Researcher: The target is an LprI family lysozyme inhibitor from Desulfovibrio sp., possibly a single domain of it: SGGVTTEMLGCLQQAYEYWDARLNTNYKKARQACKSSSDPKACSDKLLKGQRAWVQYKKAFTDLVQLPNEGGSMARLNSMSFLTGETRKQALLLGQIAGE

The starting binder is a nanobody, numbered sequentially along its chain: QVQLVESGGGSVQAGGSLRLSCAASGNISSLDTMGWFRQGPGKEREGVASIFRSYGITYYTDSVKGRFTISQDNAKNTIYLQMNSLKPEDTAMYFCAGAPGAPPAAIEEEFWDYWGRGTQVTVSS

Predicted complex (target, then binder):
């Protein structure tokens, strides 16, 4: 029913917000770690370039995964589930890059 | 090319309210996320609130939660910032910003490609 779908979307939004915040925290740590590298400018430029590419990837595939359901509640569930999962994975990757 | 134009700034007494608007024009298909930054006197610019437009996911910095509300009117390609219970520390130049897919919760300036010229908000005690 719509009630179950609504509760699932709420949980996914909370998870997305948590991982989005973790991603940003870890990006900042990775930027700070670049200051200790052998070429700090190259490090930070490549980090930014990679993260901007990831942002584009995230948007494109989030849009793709919702397409089969043409904007219904299931499309929103699928896109939020994908968005949350990808954000978690990227947050963890940035943590590894930062030395965590 | 994207142009962002802010409006609604001004002076208000502490406890008062203001509503900022940011109208976007040009190649708006690249504006997946829009948001508000602010810069107070002698301070670095900081993220305030943002919205991931297709999915309605919002973010607020802790100091404004419960007082500020970001919203959008996609038919007008406009976002709004309703600012209630204003405090002197909210005094700042407020900038609208836009980005392709930027993370809403972490408002790092380097992810934001498009910037308005800003609108001044002054809150007197």
């Amino acid at each position: 029913s719509g009630g179950v779908t609504t509760e699932m979307l709420g949980c996914l939004q909370q998870a997305y917000e948590y991982w989005d915040a973790r991603l940003n925290t870890n990006y900042k740590k990775a930027r700070q770690a670049c200051k200790s590298s052998s070429d700090p400018k190259a490090c930070s430029d490549k980090l930014l370039k990679g993260q901007r590419a990831w942002v584009q990837y995230k948007k494109a595939f989030t849009d793709l995964v919702q397409l089969p359901n043409e904007g219904g509640s299931m499309a929103r569930l699928n896109s939020m589930s994908f968005l949350t999962g990808e954000t978690r994975k990227q947050a963890l990757l940035l943590g590894q890059i930062a030395g965590e | 090319q994207v142009q962002l134009v802010e409006s609604g700034g001004g002076s208000v007494q502490a406890g008062g309210s203001l509503r900022l608007s940011c109208a976007a024009s040009g190649n708006i298909s690249s504006l997946d996320t829009m948001g508000w930054f602010r810069q107070g006197p002698g301070k670095e610019r900081e993220g305030v609130a943002s919205i991931f437009r297709s999915y309605g996911i919002t973010y607020y910095t802790d100091s404004v939660k419960g007082r500020f509300t970001i919203s959008q009117d996609n038919a007008k390609n406009t976002i709004y910032l309703q600012m209630n219970s204003l405090k002197p520390e909210d005094t700042a130049m407020y900038f609208c910003a836009g980005a392709p897919g930027a993370p809403p919760a972490a408002i790092e300036e380097e992810f934001w490609d498009y910037w308005g010229r800003g609108t001044q908000v002054t809150v007197s005690s």

Where do they meet?

Modeller: On the target's helices. The binder's CDR2 lies against Y16, M80 and L83, its CDR1 reaches K59, and its CDR3 covers Y27, L48 and the basic K28, R31 and R52. All structures and binding effects here are computed, not measured. Each trial is compared with the reference, the best design so far.

Researcher: The binder's D113 forms a salt bridge with the target's R52. What does the replacement D113G do?

Modeller: It is expected to give a weaker binder, with no reliable pose. Glycine removes the charge pairing and loosens the backbone, and either could matter.

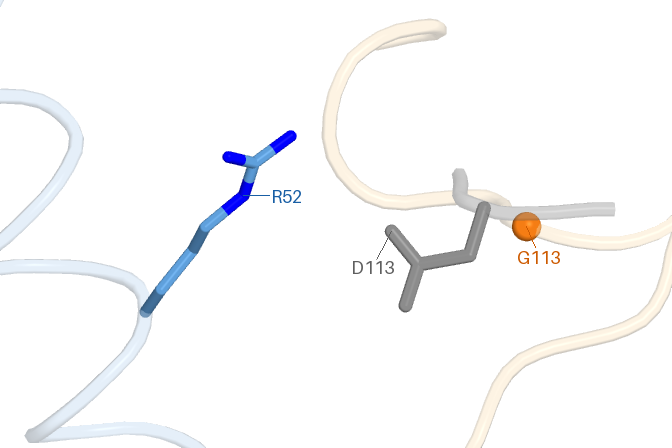
D113G beside the target's R52, with the old side chain gray, the new one orange and target residues blue. In every panel, a dashed line is a polar contact in that particular model; some don't hold up in repeat predictions, and the text doesn't count them.

Researcher: F111 rests against the target's Y27, L48, Q51 and R52. What about F111W?

Modeller: Again a weaker binder is expected, and its placement is uncertain. The larger indole may not fit the space that holds a phenyl ring.

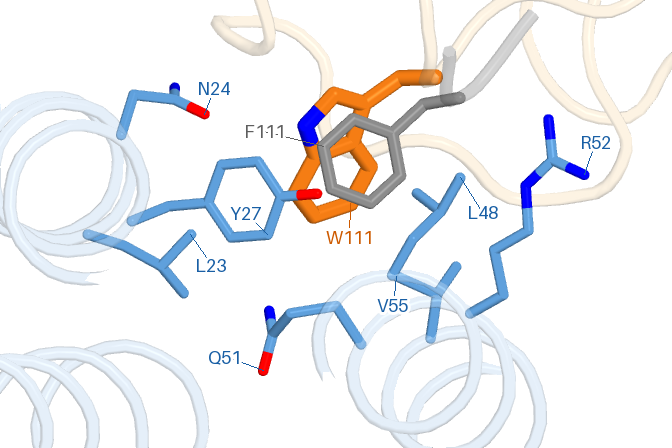
F111W among the target's Y27, L48, Q51 and R52.

Researcher: E108 lies against the target's K28 and pairs with its charge. How does E108P fare?

Modeller: It is expected to bind about equally well, so the reference stays. Proline only grazes the target's K28 and R31, while the binder's I107 gains contact with Y27. That salt bridge seems dispensable, or the new packing offsets its loss.

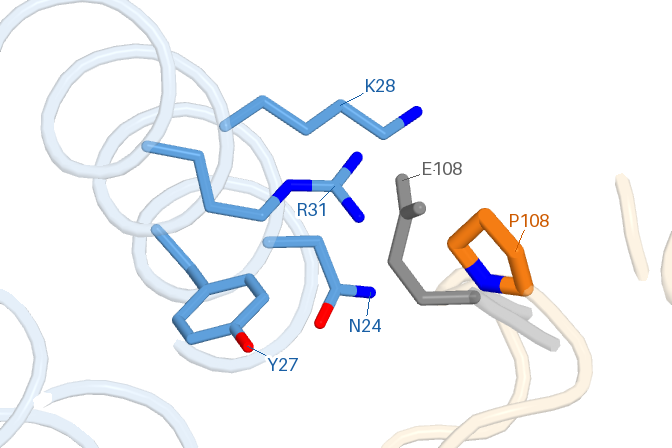
E108P near the target's Y27, K28 and R31.

Researcher: In CDR2, I57 touches the target's Y16 and M80. And I57V?

Modeller: Predicted binding is essentially unchanged, and isoleucine stays. Valine reaches the same residues, so the extra carbon apparently adds little.

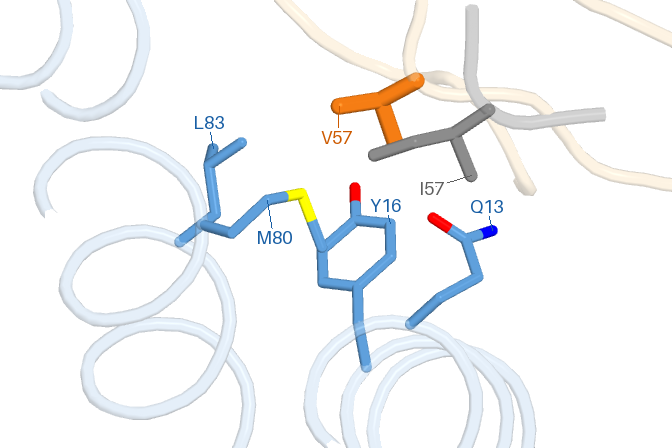
I57V with the target's Y16 and M80.

Researcher: Y55 contacts the target's T62 and S79 and hydrogen-bonds to D63. What happens with Y55F?

Modeller: This is expected to be a stronger binder and becomes the reference. The ring now sits against the target's R76, M80 and L83. The binder's S54 gains a backbone hydrogen bond with R76, and its I57 trades M80 for E17. Without the hydroxyl, the ring probably settles more easily onto nonpolar surface.

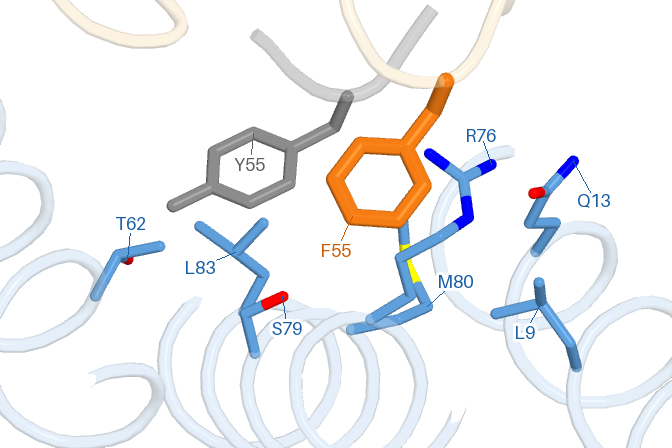
Y55F among the target's T62, R76, S79, M80 and L83.

Researcher: The next trial combines F52V and F55Q. F52 touches the target's Y16 and L83, and F55 touches R76, M80 and L83.

Modeller: The expectation is a weaker binder. V52 has no lasting contact, Q55 merely brushes the target's T62, Q66 and R76, and the binder's S54 loses its hydrogen bond. Lost aromatic packing is the likely cause, though the replacements cannot be judged separately.

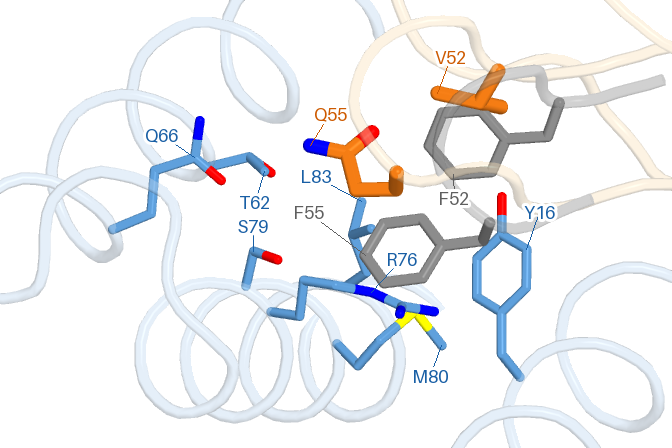
F52V and F55Q near the target's Y16, R76, M80 and L83.

Researcher: What about D32E with P104L? D32 pairs with the target's K59, and P104 rests on L23.

Modeller: Together they are expected to make a weaker binder. E32 touches K59 without the salt bridge, and L104 meets Y16 and forms a backbone hydrogen bond with D20. The binder's G101 gains a backbone bond to K58, but its I57 loses Y16 and its F111 loses L48 and R52. These losses may outweigh the gains, and either replacement could be responsible.

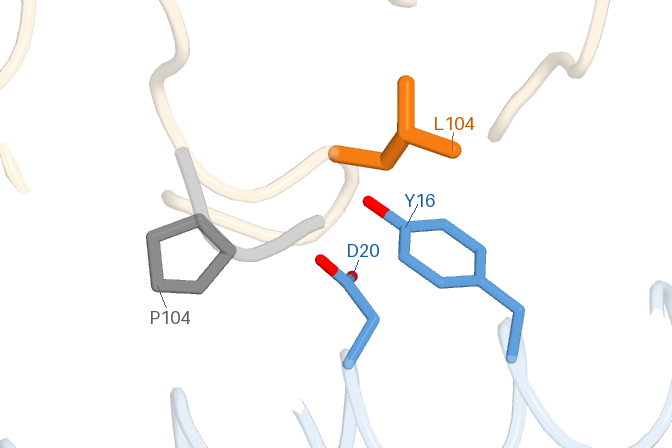
P104L by the target's Y16 and D20, with the old binder laid onto the new pose.

Researcher: I57 now lies against the target's Y16 and E17. What does I57Y give?

Modeller: A much weaker binder is expected, with no dependable pose. Since valine is tolerated, tyrosine is probably too bulky here.

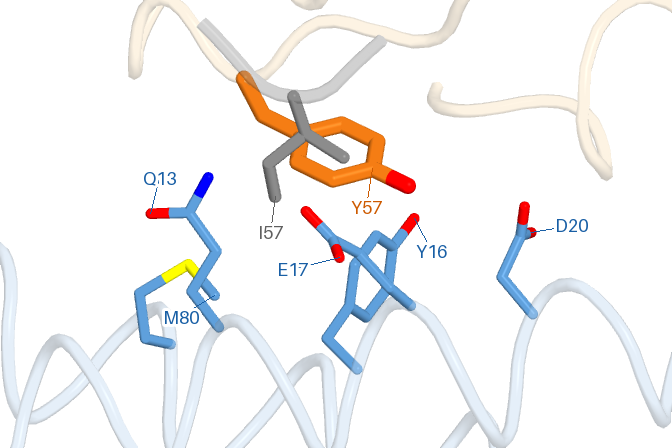
I57Y near the target's Y16, E17 and M80.

Researcher: And F111P, replacing the ring that contacts the target's Y27, L48, Q51 and R52?

Modeller: That is expected to be a far weaker binder, and no trustworthy pose emerges. Proline offers much less packing surface and may also distort the loop.

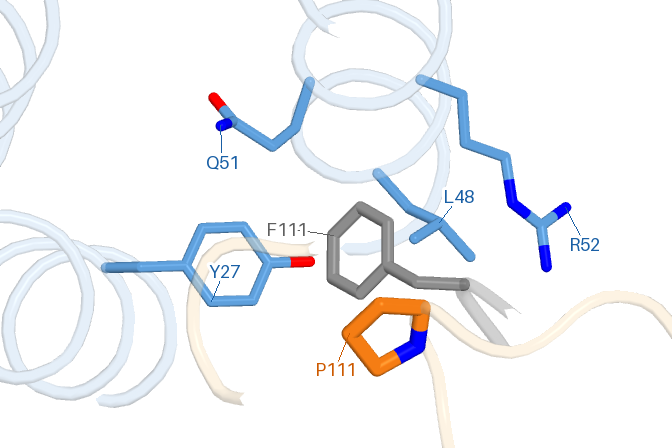
F111P with the target's Y27, L48, Q51 and R52.

Researcher: I107, in CDR3, makes no consistent contact with the target. How does I107L compare?

Modeller: It is expected to be a stronger binder, and leucine is carried forward. L107 has no consistent contact either, so the interface does not explain the gain. An effect on loop shape is one possibility.

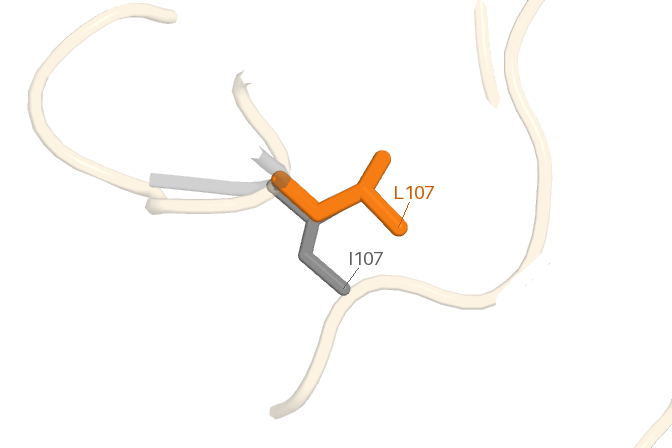
I107L, with no target residue close enough to draw.

Researcher: F55 sits against the target's R76 and M80. What does F55Y do in this reference?

Modeller: Restoring tyrosine is expected to yield a weaker binder. It touches the target's Q13, R76, M80 and L83 and hydrogen-bonds to S79, so added contacts alone do not ensure a gain. The hydroxyl may cost more to take out of water than its bond repays.

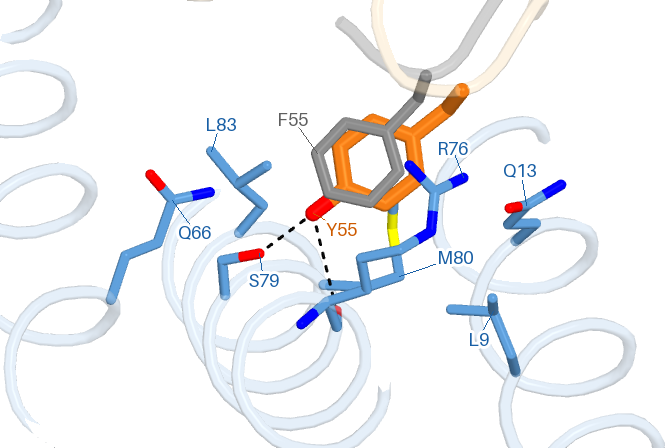
F55Y among the target's Q13, R76, S79, M80 and L83.

Researcher: Take I28T with D113R. I28 has no persistent target contact, and D113 pairs with the target's R52.

Modeller: The result is expected to be a weaker binder. Neither new residue keeps in touch with the target. Swapping the acid for a positive charge near R52 is a plausible cause, consistent with D113G, but I28T may contribute.

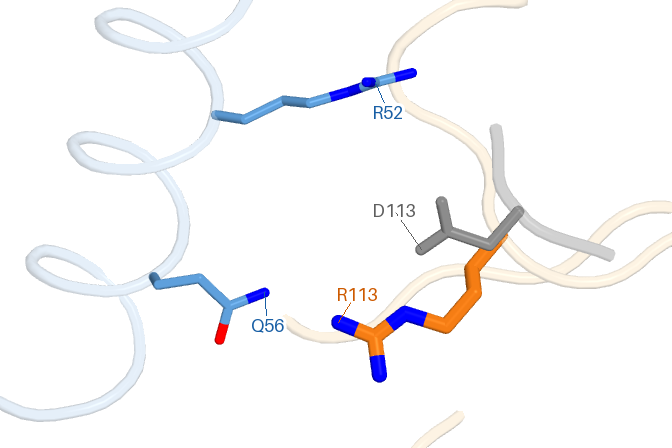
D113R near the target's R52 and Q56.

Researcher: P103 lightly touches the target's D20 and V55, and A106 brushes N24. What about P103G with A106L?

Modeller: The pair is expected to make a stronger binder, and both enter the reference. Contacts remain faint: G103 with the target's Y16, D20 and K58, and L106 with N24 and Y27. Glycine might relax the loop and leucine might add nonpolar surface, but neither can be credited alone.

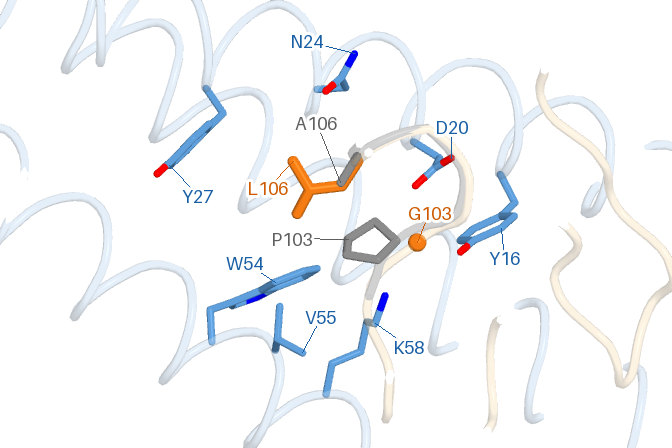
P103G and A106L near the target's Y16, D20, N24, Y27, V55 and K58.

Researcher: How about F55N with F111L? F55 contacts the target's Q13, R76 and M80, and F111 contacts Y27, L48, Q51 and R52.

Modeller: A far weaker binder is expected. The pose shifts, N55 only skims the target, and L111 keeps just L48 and Q51. The binder's Y59 and K65 pick up the target's E17, but its S54 and G101 lose their backbone hydrogen bonds. Removing a ring from both loops probably undermines the pose, though each replacement's share is unknown.

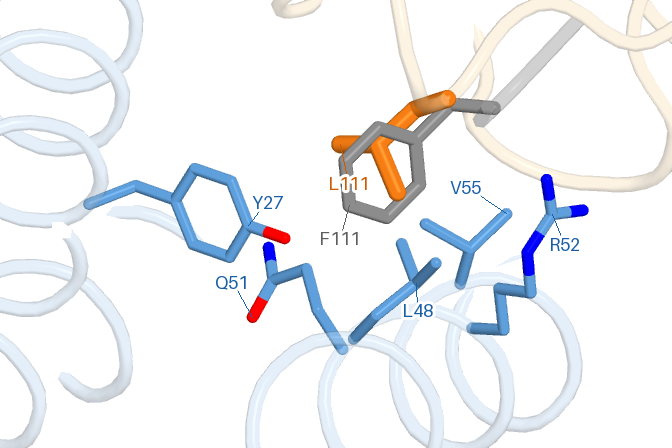
F111L with the target's Y27, L48, Q51 and R52.

Researcher: And F55R alone, from the same contacts with the target's Q13, R76 and M80?

Modeller: It is expected to be a weaker binder. Arginine keeps M80 and hydrogen-bonds to S79, but the binder's S54 loses its bond to R76, and new CDR3 contacts do not appear to compensate. A positive charge likely suits this nonpolar patch beside R76 poorly.

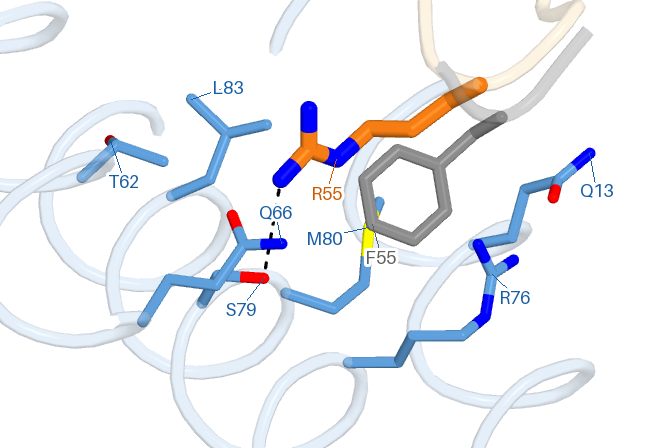
F55R near the target's Q13, R76, S79 and M80.

Researcher: A105 fits against the target's D20 and N24, with backbone hydrogen bonds to both. What does A105K do?

Modeller: The expected result is a much weaker binder. Lysine keeps the backbone bond to D20 and touches N24, but forms no salt bridge and loses the bond to N24. The binder's F52 also loses Y16, and its P104 loses D20. A long side chain probably disturbs the loop's close approach.

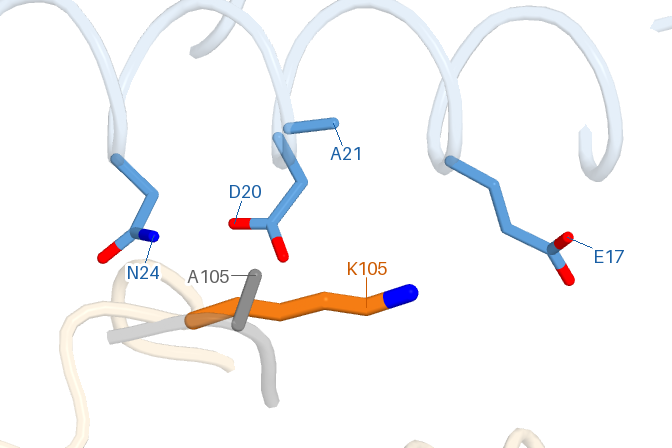
A105K beside the target's E17, D20, A21 and N24.

Researcher: Which design is best overall?

Modeller: The one carrying Y55F, P103G, A106L and I107L. It is expected to be a far stronger binder than the start, with moderate confidence in its interface. Its sequence is: QVQLVESGGGSVQAGGSLRLSCAASGNISSLDTMGWFRQGPGKEREGVASIFRSFGITYYTDSVKGRFTISQDNAKNTIYLQMNSLKPEDTAMYFCAGAPGAGPALLEEEFWDYWGRGTQVTVSS

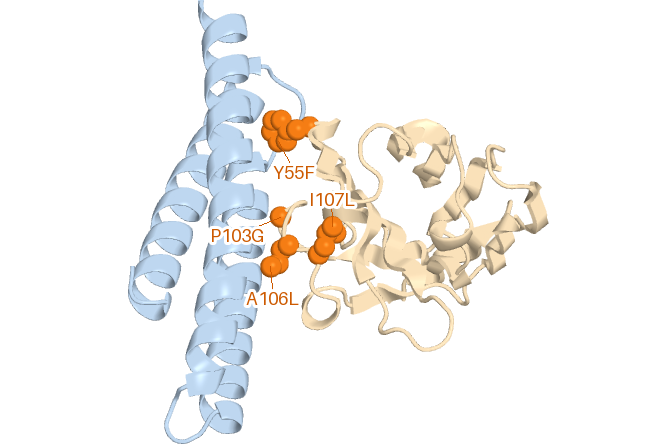
The final complex, with the target pale blue, the binder pale orange and side chains that differ from the start as orange spheres.

Researcher: What does this target want from a binder?

Modeller: The predictions favor phenylalanine at binder position 55, against the target's Q13, R76 and M80, and at 111, against Y27, L48, Q51 and R52. They favor a modest aliphatic residue at 57, a small one at 105 against D20 and N24, and an acid at 113 facing R52. The binder's F52 on Y16 and L83 and its D32 on K59 also support the modelled interface, although neither is changed alone. In CDR3, L107 and the G103 and L106 pair are preferred despite little direct contact, while 108 tolerates proline. The predictions argue against polar or charged groups at 55, tryptophan or proline at 111, tyrosine at 57, lysine at 105 and losing the acid at 113.